The target is a nucleoside 2-deoxyribosyltransferase from the Parcubacteria group: MKIDNEKSGYVCGPLTELPKREQEKAKLFYSSIAGICKKILGVRAFVPHEHYDPIKNSDYTPWDVDRAERRQVCKRTSILLVAALAPSWGGGIEVEMANRSKIPIILLLQEKKLEKKKISRLLRGNPGVLYTIVYKNEKNALKQLINILKDWKKDCNLMEKMGSY

The starting design is an 83-residue minibinder: MTKKEKKKAALDVFQAAFMIYKKIKNVGLNGPEPSELKEELNELLSTLDFSHEEFRRLRKLLRKSKDRKQFKEAFKEFMEVLD

Here is the predicted structure of the unmutated complex.
Amino acid sequence: MKIDNEKSGYVCGPLTELPKREQEKAKLFYSSIAGICKKILGVRAFVPHEHYDPIKNSDYTPWDVDRAERRQVCKRTSILLVAALAPSWGGGIEVEMANRSKIPIILLLQEKKLEKKKISRLLRGNPGVLYTIVYKNEKNALKQLINILKDWKKDCNLMEKMGSY
Amino acid sequence: MTKKEKKKAALDVFQAAFMIYKKIKNVGLNGPEPSELKEELNELLSTLDFSHEEFRRLRKLLRKSKDRKQFKEAFKEFMEVLD
């Protein structure tokens, strides 16, 4: 497995599933995750809401949406970053698409929700999960993510060196 | 298997083994049991036509590898065995 400059991270997180007043904060959190990917991996992570607006692009059929998201996750993603802020049908599909494509997954789990058993075991037990972040607040989550991405970058460098032998 | 085919298979094995090691190290109680992950590696190995001695050396090198440096050194050593 190696870092591919034509591929990026993908930020997987609910938006419309969240209460409206929480949505703007979530967008900022996803943007921060994507920015850290740019700093550490050299490429900004893909954030779906920055590229797709189902209201403004209402001529997209569900089939069109699936094919676009499937291409982005399966063909253009090097690592999936899951902010498990709320249950999401689309998020679950994206996680399993990444798993089947052998794309590693980082979970970002809110400590309080995890303690209250509000985060599905089906998500947390997905065999594609390579790292799990449990965080008290977003600043703490981002600090952990930086360290994890630096570690993963070293793994990618090893894979590349073995592949060039 | 040809020498070239054996070397390609060895690369696949070492990369798979390293990723299994990372999952064991990182995922803890929320992930697959280490024995289940090692069974996946053994299934991969069962598809390869290495000699008994090649398998013995490979398993020994993989068992000893506990970090990136050791995996890299083990891979180089095994590639020399296949030469």
């Amino acid at each position: 497995m190696k870092i591919d400059n034509e591929k990026s991270g993908y930020v997987c997180g609910p938006l419309t599933e969240l209460p409206k007043r929480e949505q703007e904060k979530a967008k900022l959190f996803y943007s921060s995750i994507a920015g850290i990917c740019k700093k550490i991996l050299g490429v900004r992570a893909f954030v779906p809401h920055e590229h797709y607006d189902p209201i403004k692009n209402s001529d997209y059929t569900p089939w069109d949406v699936d094919r676009a998201e499937r291409r982005q996750v399966c063909k253009r993603t090097s690592i999936l970053l899951v902010a498990a802020l709320a249950p999401s049908w689309g998020g679950g599909i994206e996680v399993e698409m990444a798993n089947r494509s052998k794309i590693p997954i980082i979970l970002l789990l809110q400590e309080k929700k995890l303690e209250k058993k509000k985060i599905s075991r089906l998500l947390r037990g997905n065999p594609g999960v390579l790292y799990t972040i449990v965080y008290k607040n977003e600043k703490n989550a981002l600090k952990q993510l930086i360290n994890i991405l630096k570690d993963w970058k070293k793994d990618c460098n090893l894979m590349e060196k073995m592949g060039s032998y | 298997m040809t020498k070239k085919e054996k070397k390609k298979a060895a690369l696949d094995v070492f990369q798979a083994a390293f990723m299994i090691y990372k999952k064991i190290k990182n995922v803890g109680l929320n992930g697959p049991e280490p024995s289940e992950l090692k069974e996946e590696l053994n299934e991969l190995l069962s598809t390869l036509d290495f000699s008994h001695e090649e398998f013995r050396r490979l398993r020994k090198l993989l068992r000893k590898s506990k970090d990136r440096k050791q995996f890299k050194e083990a891979f180089k050593e095994f590639m020399e065995v296949l030469d």

The site centres on a helix near the target's C-terminus. It presents the acidic D151 and D155, the hydrophobic L158, M159 and M162, and the basic K154 and K161. Beyond it lies Y165, and alongside run a loop and strand carrying P127, L130 and Y131. The binder meets this surface with its helices 1 and 4.

All structures and outcomes here come from computation, and real binding may differ. Each candidate is compared with the incumbent, the best design up to that point.

## Candidate 1: Q15->E

As a variant of the incumbent, Q15->E is predicted to be an equally effective binder. Q15, on helix 1, rests against target M159, and glutamate does the same. The two side chains are nearly identical in shape, so the contact appears to tolerate the added charge. The starting design remains the incumbent.

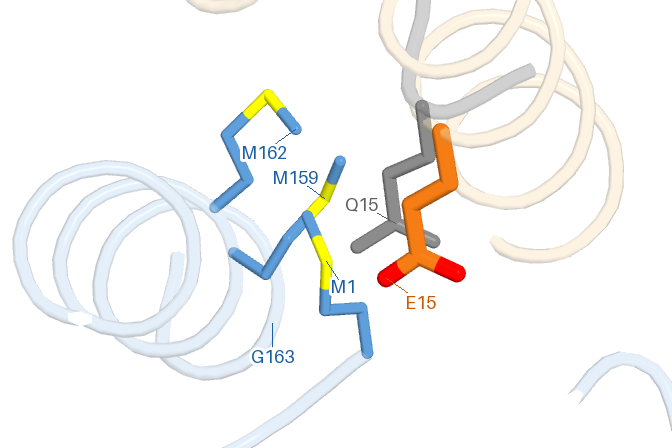
Q15->E near target M159, M162 and G163, with the old side chain gray, the new one orange and target residues blue. The close-ups each come from a single predicted structure, whose polar contacts are dashed; some don't hold up in repeat predictions, and the text doesn't count them.

## Candidate 2: K22->W and N26->V

Applied to this binder, K22->W with N26->V is predicted to be severely detrimental. On helix 1, K22 forms salt bridges with target D151 and D155, while N26 hydrogen-bonds to the backbone of target L130 and lies against Y131. Neither tryptophan nor valine can reproduce those polar interactions. The variant cannot be placed reliably on the target, and the loss cannot be divided between the changes.

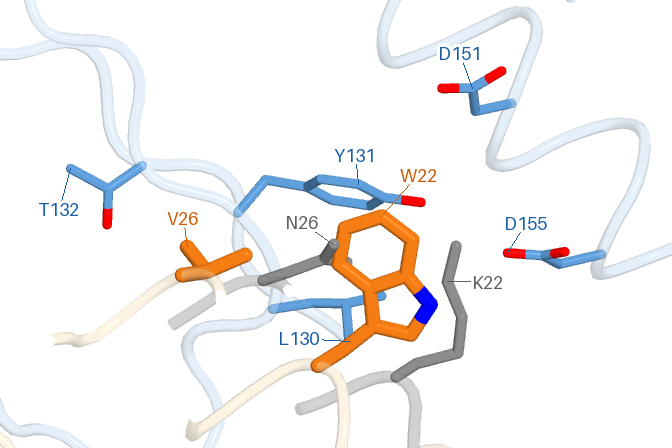
K22->W and N26->V with target L130, Y131, D151 and D155.

## Candidate 3: F18->D and M79->F

F18->D and M79->F, when placed in the incumbent, shift predicted binding very unfavorably. Binder F18, on helix 1, covers target D155, L158 and M159, and M79, on helix 4, touches target Y165. No dependable arrangement emerges for the variant. Aspartate would remove a hydrophobic surface and put negative charge beside D155, a plausible cause, although the rigid ring at 79 may contribute.

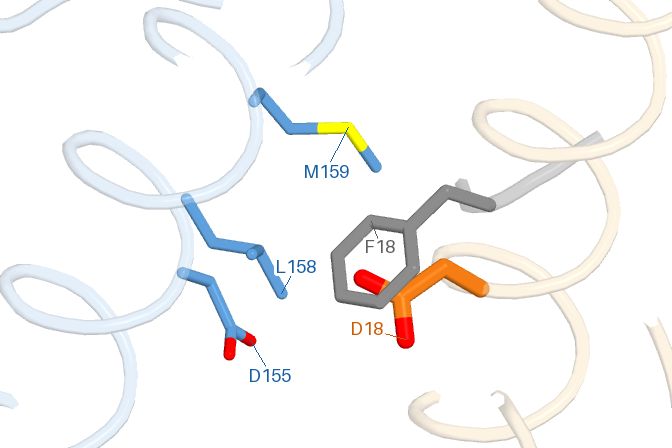
F18->D with target D155, L158 and M159.

## Candidate 4: K22->F

The sequence containing K22->F is expected to bind far more loosely, and its position on the target is uncertain. This time the lysine is replaced alone. Phenylalanine offers no charge to target D151 and D155 and could shield them from water. Both aromatic replacements at 22 accompany large losses, which suggests that this acidic pair needs a positive partner.

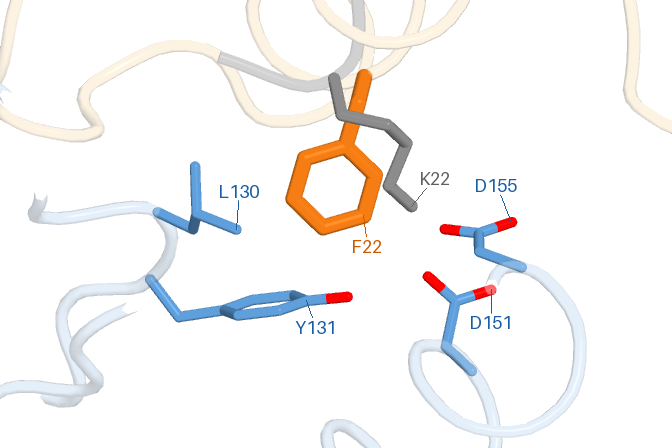
K22->F with target L130, Y131, D151 and D155.

## Candidate 5: M79->I

In the M79->I variant, predicted recognition of the target is intact. The shorter, branched isoleucine has no lasting contact with target Y165, but binder K72 now reaches that ring. The methionine contact seems dispensable, perhaps because other residues of helix 4 also meet the tyrosine. The incumbent stands.

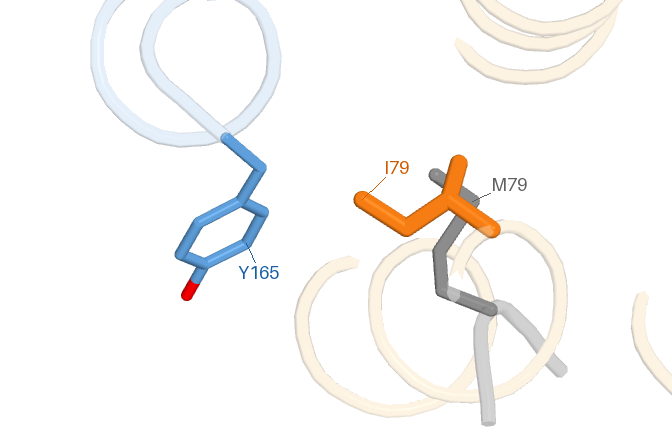
M79->I beside target Y165.

## Candidate 6: F18->M and K72->R

The computed binding call for F18->M with K72->R is a large loss. Methionine keeps position 18 hydrophobic but gives up the flat ring that covers the target helix. Arginine preserves the positive charge of K72, which sits on helix 4 against target L158 and close to the similarly charged K161. The variant's placement is too uncertain to yield contacts, and neither change can be singled out.

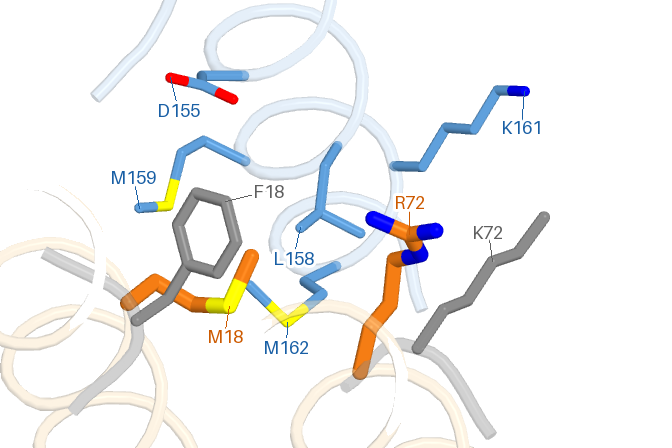
F18->M and K72->R laid onto the earlier design's pose, with target D155, L158, M159 and K161.

## Candidate 7: F18->I and R68->Q

As a variant of the incumbent, F18->I with R68->Q is predicted to be a much weaker binder. R68, on helix 4, forms salt bridges with target D151 and D155, hydrogen-bonds to the D151 backbone and lies along K154 and L158. Glutamine only grazes D155, and isoleucine at 18 retains just target M159.

The binder shifts, bringing its F14 onto target L158 and M159 and drawing its F75 away from Y165. Both charge pairing and hydrophobic coverage suffer, so either change could drive the loss.

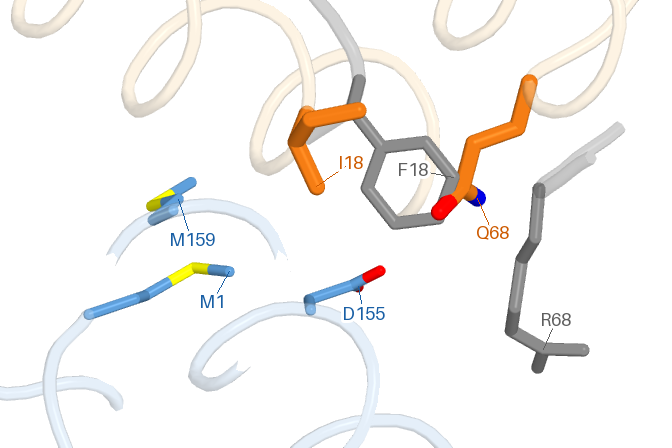
F18->I and R68->Q, with the old binder laid onto the new pose, near target M1, D155 and M159.

## Candidate 8: K76->Q

Applied to this binder, K76->Q is predicted to be neutral. Lysine and glutamine at this helix 4 position both lean on target Y165. The contact probably uses the methylene groups they share and has little need of a positive tip. The starting design is retained.

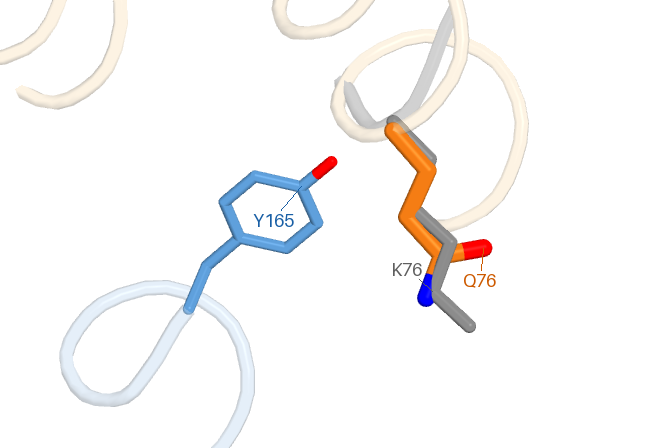
K76->Q beside target Y165.

## Candidate 9: K72->L

K72->L, when placed in the incumbent, shifts predicted binding favorably. Leucine keeps the contact with target L158 and settles against K161, where lysine had brought like charges together. Relief of that repulsion is a likely explanation, and the nonpolar side chain suits both L158 and the hydrocarbon stem of K161. Elsewhere, binder E40 gains a salt bridge with target K102. This candidate becomes the incumbent.

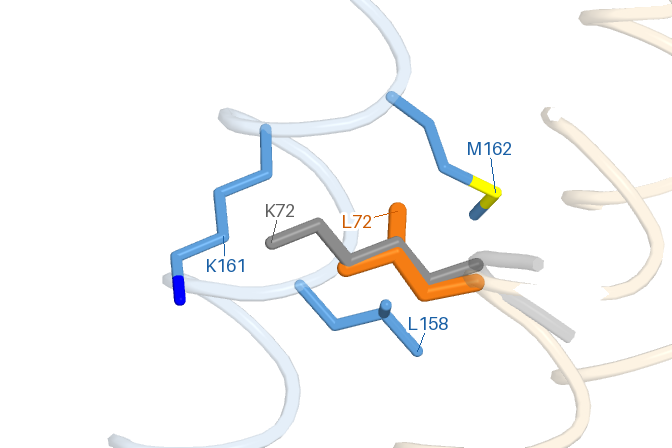
K72->L with target L158, K161 and M162.

## Candidate 10: L72->D

The sequence containing L72->D is expected to bind about as tightly as the incumbent. Aspartate still touches target L158 and K161 and adds a salt bridge to the latter. Binder N30 gains a hydrogen bond to target R124, but the E40 salt bridge disappears and binder K76 comes near the like charge of K161.

That residues as different as leucine and aspartate serve equally suggests that removing the positive charge is what matters most at 72. Leucine stays.

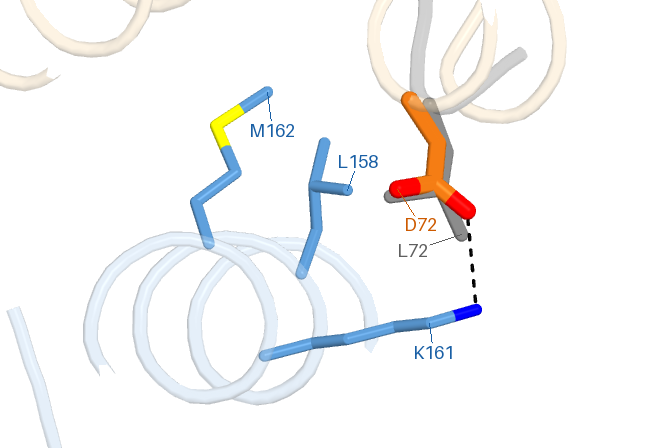
L72->D with target L158, K161 and M162.

## Candidate 11: L11->A and L29->K

In the variant with L11->A and L29->K, predicted recognition is better. L11, on helix 1, lies against target M162 and G163, which alanine only brushes. Loop position 29 has no persistent target contact as either residue. Binder F14 and Q15 now reach M162 and V27 meets target L130, while F18 lets go of M159.

The smaller residue at 11 may let helix 1 settle differently against the target, but neither change is tested alone. Both are carried forward in the new incumbent.

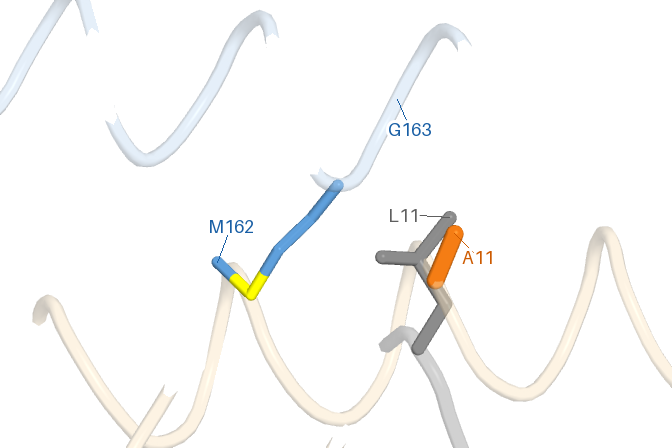
L11->A near target M162 and G163.

## Candidate 12: F78->M

The computed binding call for F78->M is no change. Neither residue at this helix 4 position engages the target steadily. Binder F14, V27 and K76 lose their respective contacts with target M162, L130 and Y165 without evident cost, so these may be secondary interactions. The incumbent keeps F78.

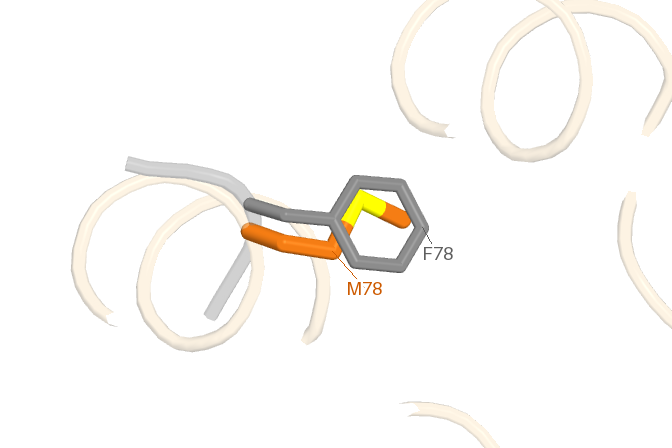
F78->M, with no target residue close enough to be drawn.

## Candidate 13: A16->D

As a variant of the incumbent, A16->D is predicted to bind equally well. Alanine at this helix 1 position makes no sustained contact, and aspartate just reaches target K102. The charges are complementary, but so glancing an encounter probably adds little. The change is not adopted.

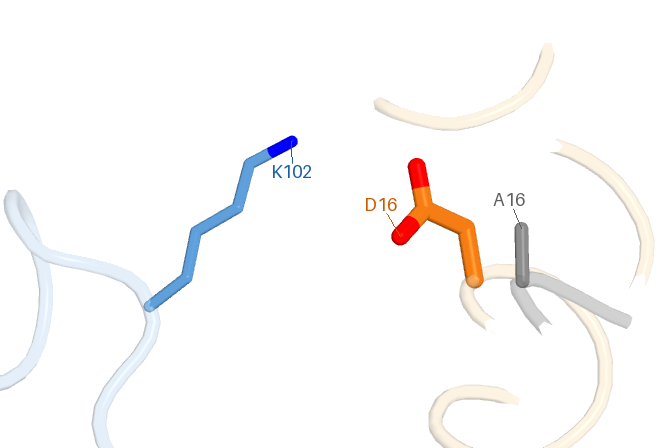
A16->D near target K102.

## Candidate 14: Q15->M and T47->K

Applied to this binder, Q15->M with T47->K is predicted to be detrimental. In the incumbent, Q15 hydrogen-bonds to the backbone of target M159 and touches M159 and M162. Methionine keeps the packing and extends it to G163, but cannot make that bond. Position 47, on helix 2, stays clear of the target.

Binder M19 and P32 gain contacts while F14 and K76 lose theirs. The missing hydrogen bond may explain the loss, though glutamate was tolerated at 15 in the starting design and an indirect effect of T47->K is possible.

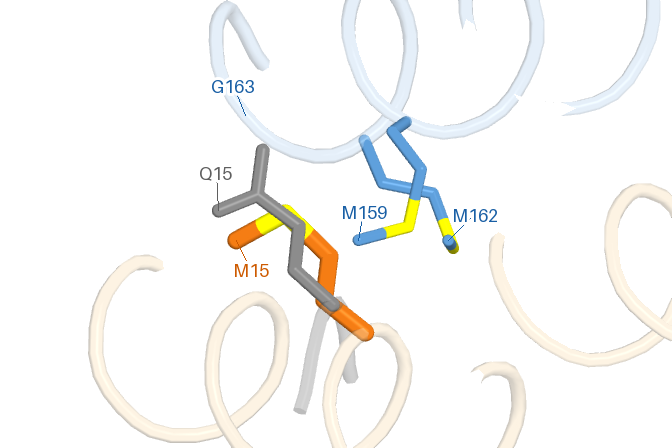
Q15->M with target M159, M162 and G163.

## Candidate 15: K76->E and E80->K

K76->E and E80->K, when placed in the incumbent, leave predicted binding where it is. This exchange of charges on helix 4 takes position 76 off target Y165, while position 80 remains outside the interface. The contact made by K76 appears to contribute little, and neither change is kept.

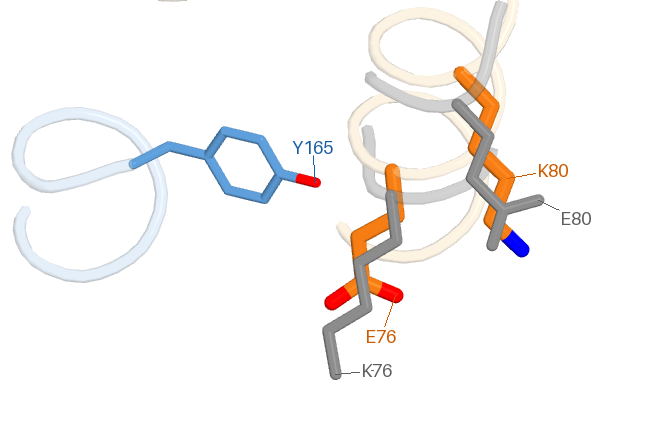
K76->E and E80->K near target Y165.

## Candidate 16: A16->D and K76->E

The sequence containing A16->D and K76->E is expected to bind with unchanged tightness. Binder D16 now forms a salt bridge with target K102, E76 only skims target Y165, and V27 loses target L130. Small gains and losses may cancel, or these peripheral contacts may simply carry little weight. The incumbent is unchanged.

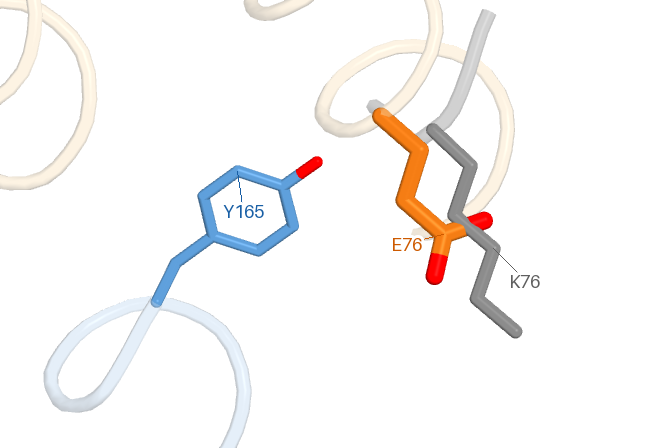
K76->E beside target Y165.

## Candidate 17: F18->L

In the F18->L variant, predicted recognition is far poorer. The incumbent's F18 spans target D155 and L158, whereas leucine holds only L158, and neighbouring binder M19 loses target L130. Made alone, this change indicates that hydrophobicity is insufficient at 18. The broad ring probably fits the site in a way that leucine cannot, consistent with the losses in candidates carrying aspartate, methionine or isoleucine there.

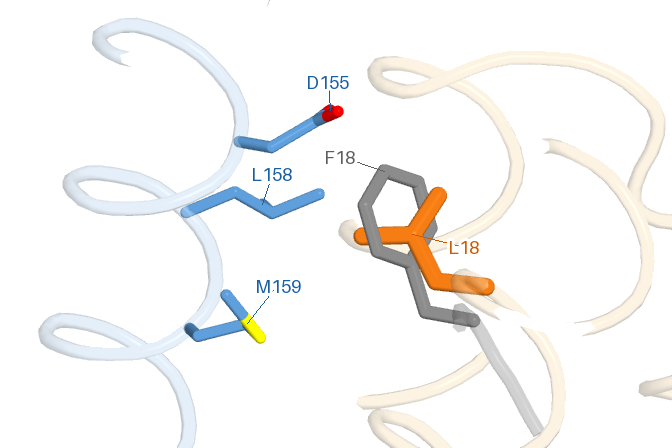
F18->L with target D155, L158 and M159.

## Candidate 18: A16->D and F18->L

The computed binding call for A16->D with F18->L is a loss. Binder D16 pairs with target K102, and leucine touches both target D155 and L158, but binder M19 again loses L130. The decline is milder than with F18->L alone, so the salt bridge may compensate in part. Even when leucine reaches the same target residues, it does not seem to replace the ring.

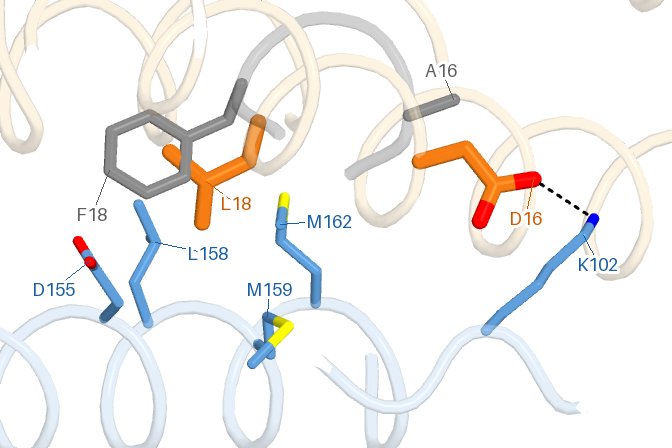
A16->D and F18->L with target K102, D155, L158, M159 and M162.

## What the target wants

The best design is candidate 11, which carries L11->A, L29->K and K72->L. It has a confidently modelled interface and is predicted to bind better than the starting design.

Its sequence is: MTKKEKKKAAADVFQAAFMIYKKIKNVGKNGPEPSELKEELNELLSTLDFSHEEFRRLRKLLRKSKDRKQFLEAFKEFMEVLD

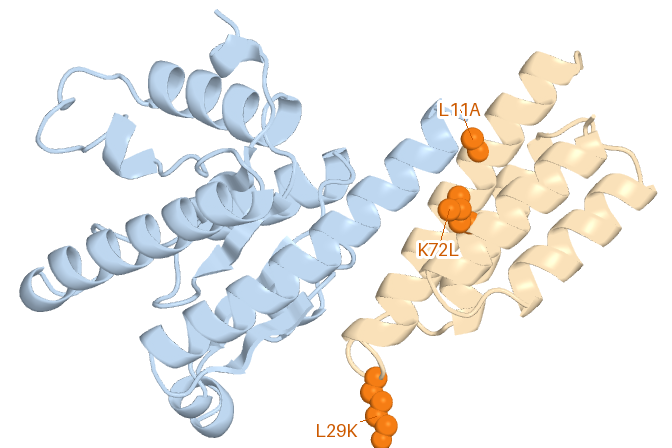
The final complex, with the target pale blue, the binder pale orange and the side chains that differ from the start as orange spheres.

The predictions favor a binder that meets target D151 and D155 with positive charge and covers the adjacent helix surface with an aromatic ring. K22 and F18 have the clearest support, since single replacements at either bring large predicted losses. R68 shares the acidic pair and is worth keeping, although it is changed only alongside F18.

Around this centre, the final model uses polar side chains to reach the target backbone: binder Q15 to M159, K23 to P127 and N26 to L130. Binder F14, M19, V27 and F75 supply nonpolar contact with target L130, M159, M162 and Y165. The individual worth of these residues is not established.

At binder position 72, beside target K161, the predictions favor leucine or aspartate over lysine. Alanine at 11 and lysine at 29 are favored as a pair, while positions 16, 76, 78 and 79 allow some latitude. The changes to avoid are an aromatic residue in place of K22, a return to positive charge at 72, and a smaller side chain in place of F18, even a hydrophobic one.